# Side-chain swaps in a minibinder against ribosomal protein uS15

The target is small ribosomal subunit protein uS15 from the Terrabacteria group.

Target sequence: MALSKELKAQLVQEFGKNAKDTGSTTVQIAILTKEIDQLNAHLAKNIHDFHSSRSLLIKVGQRRSLINYLKKNDVAAYEEVANKLGFRR

Starting binder: DEFFDRIEYAFSLLRQAREHAKNPEEARIFREFARRAYLIVRDFAMVGDEEDEEEVEEELRELLQEVADFFNEILEKNQ

Computed backbone of the complex, before any changes:
Amino acid sequence: MALSKELKAQLVQEFGKNAKDTGSTTVQIAILTKEIDQLNAHLAKNIHDFHSSRSLLIKVGQRRSLINYLKKNDVAAYEEVANKLGFRR
Amino acid sequence: DEFFDRIEYAFSLLRQAREHAKNPEEARIFREFARRAYLIVRDFAMVGDEEDEEEVEEELRELLQEVADFFNEILEKNQ
Repeated sequence: MALSKELKAQLVQEFGKNAKDTGSTTVQIAILTKEIDQLNAHLAKNIHDFHSSRSLLIKVGQRRSLINYLKKNDVAAYEEVANKLGFRR
Repeated sequence: DEFFDRIEYAFSLLRQAREHAKNPEEARIFREFARRAYLIVRDFAMVGDEEDEEEVEEELRELLQEVADFFNEILEKNQ
């Protein structure tokens, strides 16, 4: 499930250093979070779509790795991302 | 990790159960288990501490047992 260009640009602006900062860890976490939200919404309506369920699990694992990286290496960035994206604490 | 191994196995069993389900009641039970599985994944993606993580992992262990029992019942009926 792919994000719209407008949403992706918004996330880069909100979480990146500039409009071209598409590769930073915080931007990647934000993009993955919205992709996961879209996949969850899709799967609620298409419960049998195991191809998309596989994609969901891959993205959750990818995001978890990036979050763990931030927890170890930049706690302030982790806390900002968690607050903005609504992680349970 | 153990969460991903278990959830992947649960989805594998659910996929097999769906392929063998022969009636509307089995289809309904499949949908309920699949819905629970997706909610568990959503909750796991959003947890931030070990206590919440353990709660979600316990929910998954319970789901996996129920799915395995369901799949075994389908296999027995199809013999």

All structures and outcomes here come from a prediction model, so real binding may differ.

## Binder helices 1 and 2

The first trial, R15F+R42M, outperforms the starting design in silico. In helix 1, binder R15 rests against target F50, while F15 reaches both F50 and H48. In helix 2, binder R42 touches target N40, and M42 adds I36. Binder F30 loses its contact with target F50.

Both swaps replace a charged side chain with a hydrophobic one, which plausibly suits the aromatic and aliphatic groups they meet. They arrive together, so neither can take the credit alone. This variant becomes the reference, the design that new swaps are built on and compared with.

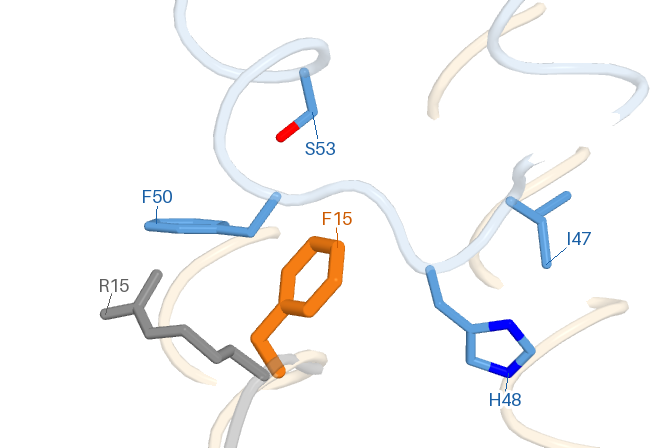
R15F beside target I47, H48, F50 and S53, with the old side chain in gray, the new one in orange and target residues in blue. Throughout, dashed lines are the polar contacts of just the one model drawn; only those that persist from model to model count as bonds in the text.

R31Y is predicted to be strongly deleterious. This helix 2 position leans on target I47 as either arginine or tyrosine, and a salt bridge even appears elsewhere, between binder D43 and target R88. The contacts don't explain the drop, though a bulky, rigid ring may fit poorly here. The reference keeps R31.

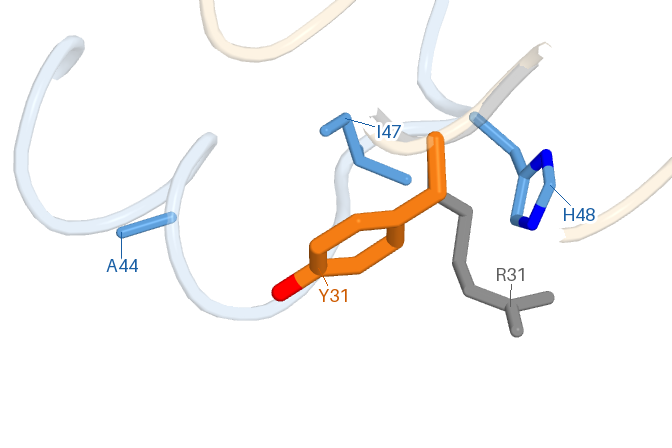
R31Y with target A44, I47 and H48.

One helical turn along, R35F ranks far worse than the reference. Binder R35 also lies against target I47, but with phenylalanine there the model cannot place the binder reliably. Arginine has a flexible hydrocarbon stem that can lie along an isoleucine while its charge stays in water, something a ring presumably cannot imitate.

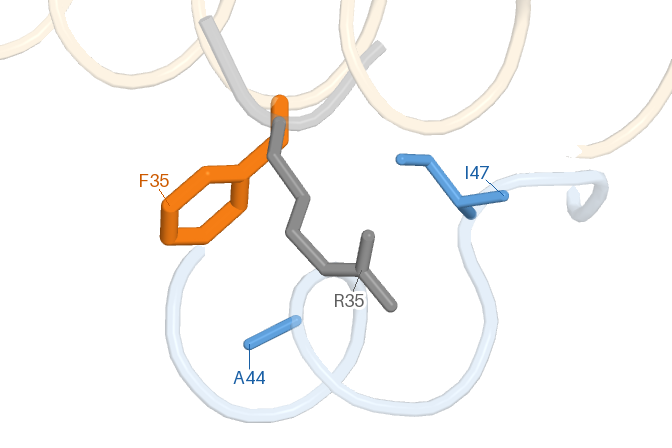
R35F near target A44 and I47.

E8G is predicted to impair binding severely. Binder E8, in helix 1, only grazes target R54 and L57, and glycine keeps just the faint L57 contact. So small a change hardly accounts for the result. A likelier cause is that glycine, with its flexible backbone, destabilizes the helix.

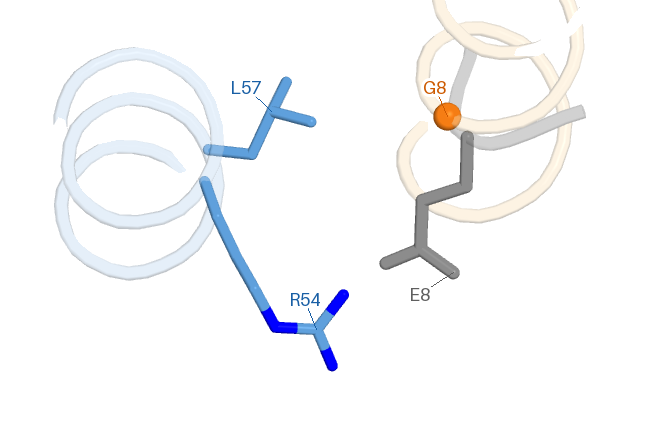
E8G opposite target R54 and L57.

With R18F, the design underperforms by a wide margin in silico. In the reference, binder R18 sits against target H48 and hydrogen bonds to it, while the variant has no dependable docked arrangement. A phenylalanine side chain cannot form that bond, which may be part of the problem. R18 stays.

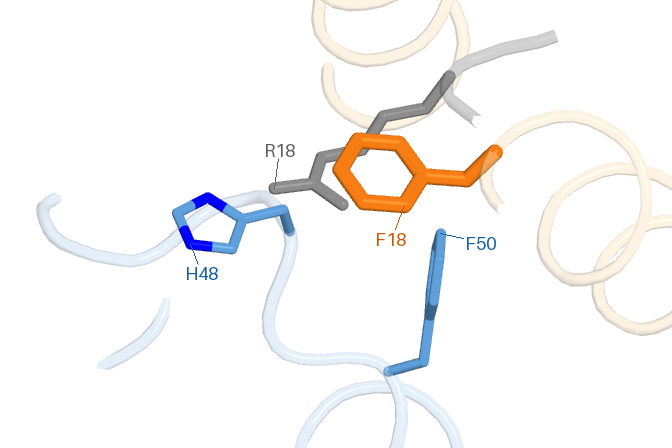
R18F next to target H48 and F50.

## Around target N40, L57 and R64

D1E+V56S is predicted to be very harmful. Binder D1, at the N-terminus, forms a salt bridge with target R64, and binder V56 in helix 3 brushes target R88. The variant's placement is too uncertain to read new contacts from. Glutamate keeps the charge but lengthens the side chain, while serine removes hydrophobic bulk from a helix. Either could be responsible, and neither is kept.

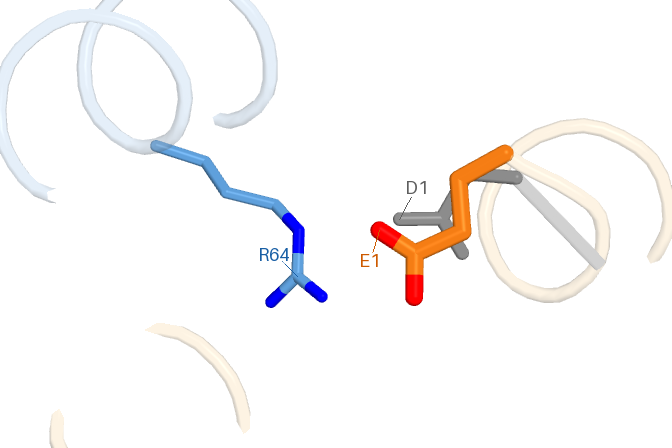
D1E near target R64, with the variant superimposed on the earlier design's pose.

M42L, a conservative swap on paper, ranks far below the reference. Binder M42 spans target I36 and N40, whereas leucine touches only N40, as the original arginine did. The inference is that a long, unbranched, nonpolar side chain is what engages I36. Leucine is shorter and branched, and arginine ends in a charge.

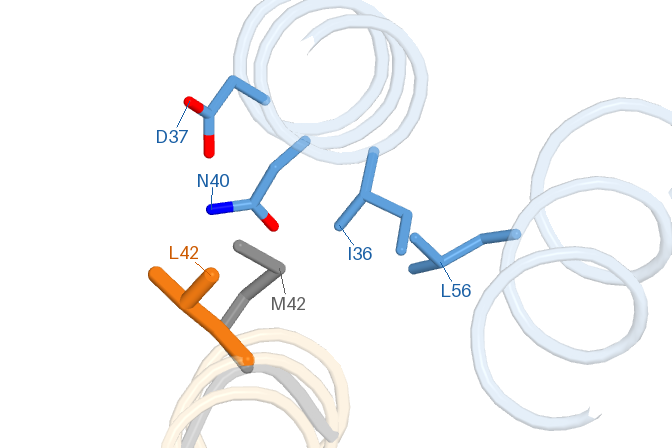
M42L among target I36, D37, N40 and L56.

The next trial, A45V+E53Q, is predicted to be highly deleterious. Binder A45 in helix 2 nestles against target V60, and its backbone hydrogen bonds to target R63. Binder E53 in helix 3 makes a salt bridge with target R64. The model finds no convincing complex for the variant. Valine may crowd a tight spot, and glutamine gives up the charge needed for the bridge, but the trial cannot separate these effects.

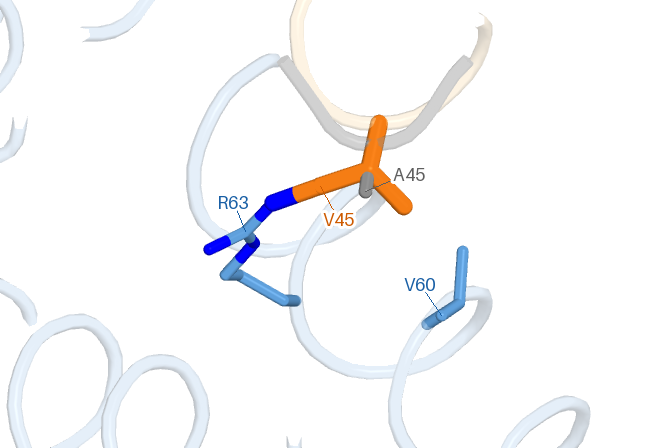
A45V facing target V60 and R63.

E8N+F11L also underperforms heavily in silico. In helix 1 of the reference, binder E8 skims target R54 and L57, and binder F11 presses against L57. After the swaps, the binding mode is unresolved. Leucine offers less surface than phenylalanine, and asparagine, like glycine, is a poorer helix former than glutamate. Both explanations are plausible, and the reference remains R15F+R42M.

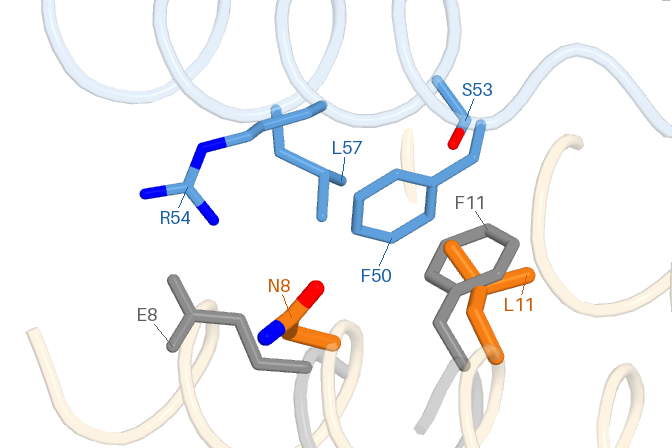
E8N+F11L across from target F50, S53, R54 and L57.

## The loop after binder helix 2

G48D is predicted to improve binding. Binder G48 works only through its backbone, which hydrogen bonds to target K71 and to the backbone of target R88. Aspartate preserves the R88 bond. In place of the backbone bond to K71, it lies against that lysine and forms a salt bridge with it, and it also hydrogen bonds to target Y78.

A short acidic side chain seems well matched to a site with a positive charge and a hydroxyl donor close together. G48D joins R15F+R42M in the new reference.

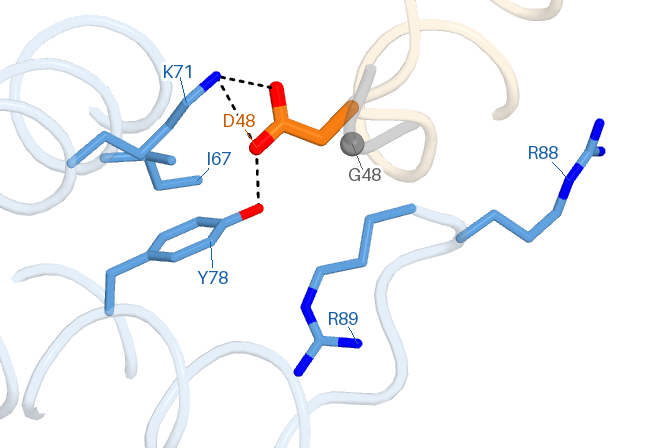
G48D surrounded by target I67, K71, Y78, R88 and R89.

## The edges of the interface

R31D is predicted to be neutral. The binder trades arginine's contact with target I47 for a hydrogen bond from aspartate to target H48. Elsewhere, binder F15 picks up target S53 and binder Y38 picks up target L56, while binder F30 loses target H48. These changes may roughly cancel, and the swap is not carried forward. Since even charge reversal is tolerated, the earlier trouble with tyrosine probably reflects the ring more than the missing arginine.

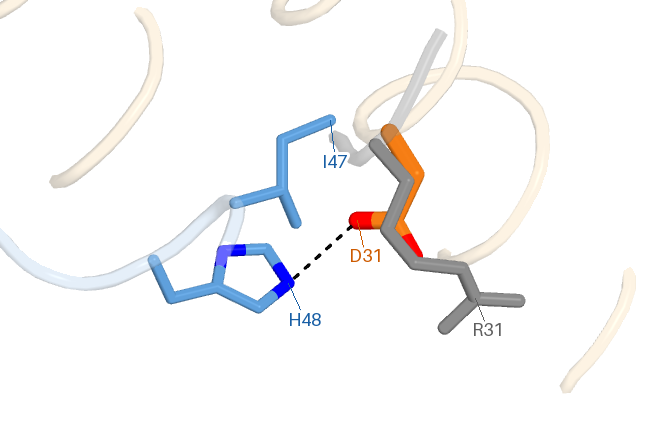
R31D alongside target I47 and H48.

E8G+F44Y ranks much worse than the reference. Binder position 8 stays in marginal contact with target L57. In helix 2, binder F44 lies against target R64, and tyrosine keeps that contact while adding a hydrogen bond to it. E8G was already predicted to be very harmful alone, which makes it the main suspect.

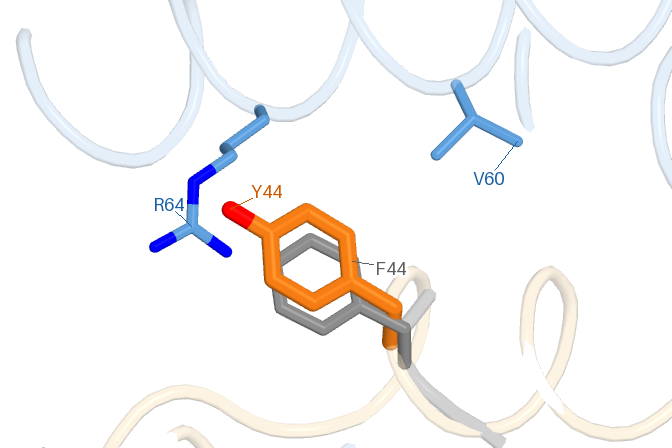
F44Y with target V60 and R64.

For R31D+F33R, the prediction is essentially no change. This time binder D31 touches target I47, as the arginine did. Position 33 in binder helix 2 has no consistent target contact with either side chain, which may be why it accepts so different a residue. The reference's salt bridge between binder D52 and target R88 disappears without an evident penalty. Neither swap is adopted.

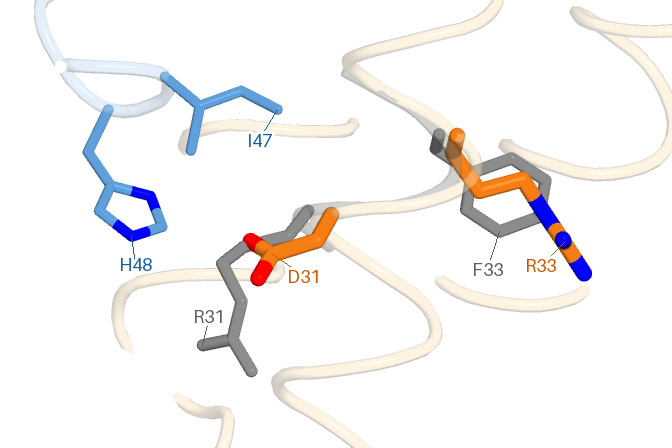
R31D+F33R, shown with target I47 and H48.

E59Q is predicted to be harmless but no help. Neither glutamate nor glutamine at this position in binder helix 3 engages the target persistently, so removing the charge probably leaves the interface undisturbed. E59 stays.

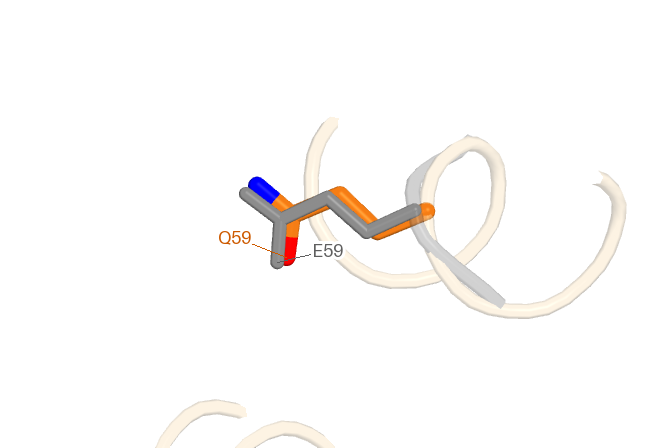
E59Q, with no target residue close enough to be drawn.

S12N+F44Y ranks about level with the reference. In helix 1, binder S12 has no lasting target contact, and asparagine just reaches target F50. Binder Y44 retains phenylalanine's contact with target R64 and adds hydrogen bonding to it, including through the backbone. Binder E8 gains a salt bridge with target R54, while binder D52 loses its bridge with target R88.

The new bonds bring no net predicted gain, so the reference stands. Tyrosine does look tolerable at position 44, which supports blaming glycine for the E8G+F44Y result.

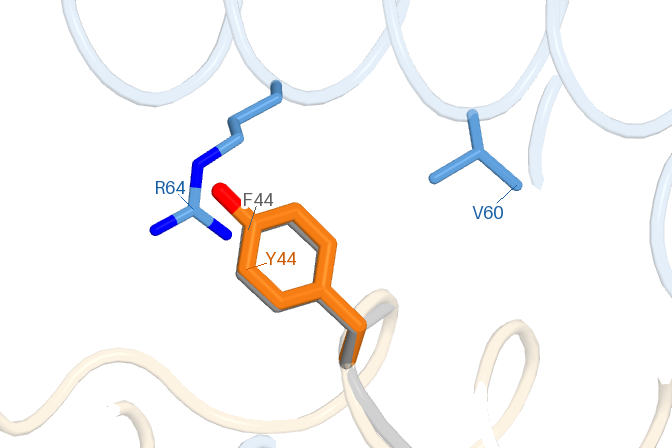
F44Y beside target V60 and R64.

E2A+R31D comes out neutral in silico. Binder position 2, early in helix 1, makes no regular target contact as glutamate or alanine. Binder D31 again exchanges the contact with target I47 for a hydrogen bond to target H48, and binder F30 again loses H48. This looks like another even trade, and the reference is unchanged.

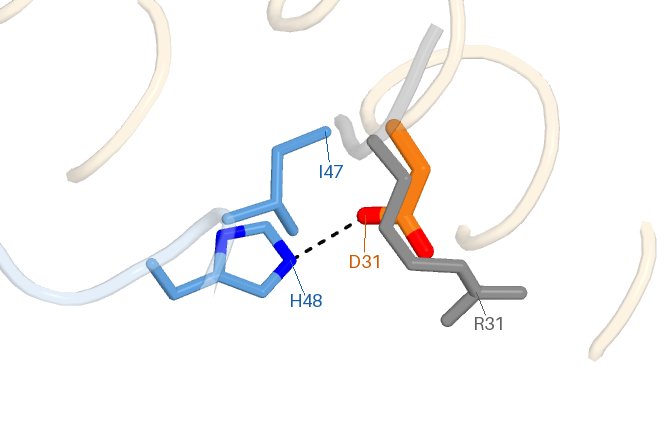
R31D near target I47 and H48.

## What uS15 wants from a binder

The best design is R15F+R42M+G48D. It ranks far better than the starting design, and its interface is predicted with confidence.

Final binder: DEFFDRIEYAFSLLFQAREHAKNPEEARIFREFARRAYLIVMDFAMVDDEEDEEEVEEELRELLQEVADFFNEILEKNQ

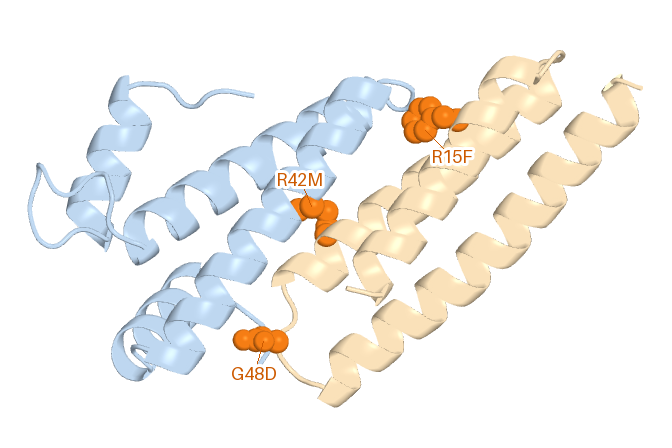
The whole final complex, with the target in pale blue, the binder in pale orange and the side chains that differ from the start as orange spheres.

The predictions favor a largely hydrophobic center. Binder F4, I7, F11, V41 and A45 cover target L56, L57, V60 and G61. Binder Y38 lies across target L43, I47 and S53 and hydrogen bonds to the I47 backbone. They also favor a long, unbranched methionine at binder position 42 to reach target I36. The aromatic F15 against target H48 and F50 belongs to the best design too, though it was introduced only together with M42.

Toward the target's basic residues, the predictions favor acidic partners. Binder D48 pairs with target K71 and hydrogen bonds to Y78, and it is the only gain traced to a single swap. Binder E53 and D52 pair with target R64 and R88, although the D52 bridge seems dispensable. Backbone hydrogen bonds from binder M46 and D48 hold target R88.

The predictions disfavor the aromatic swaps tried at binder positions 18, 31 and 35, glycine at 8 and leucine at 42. The pairs D1E+V56S, A45V+E53Q and E8N+F11L are also best avoided, with the blame in each unresolved. The swaps tried at binder positions 2, 12, 33 and 59, along with R31D and F44Y, appear tolerated but offer no predicted benefit.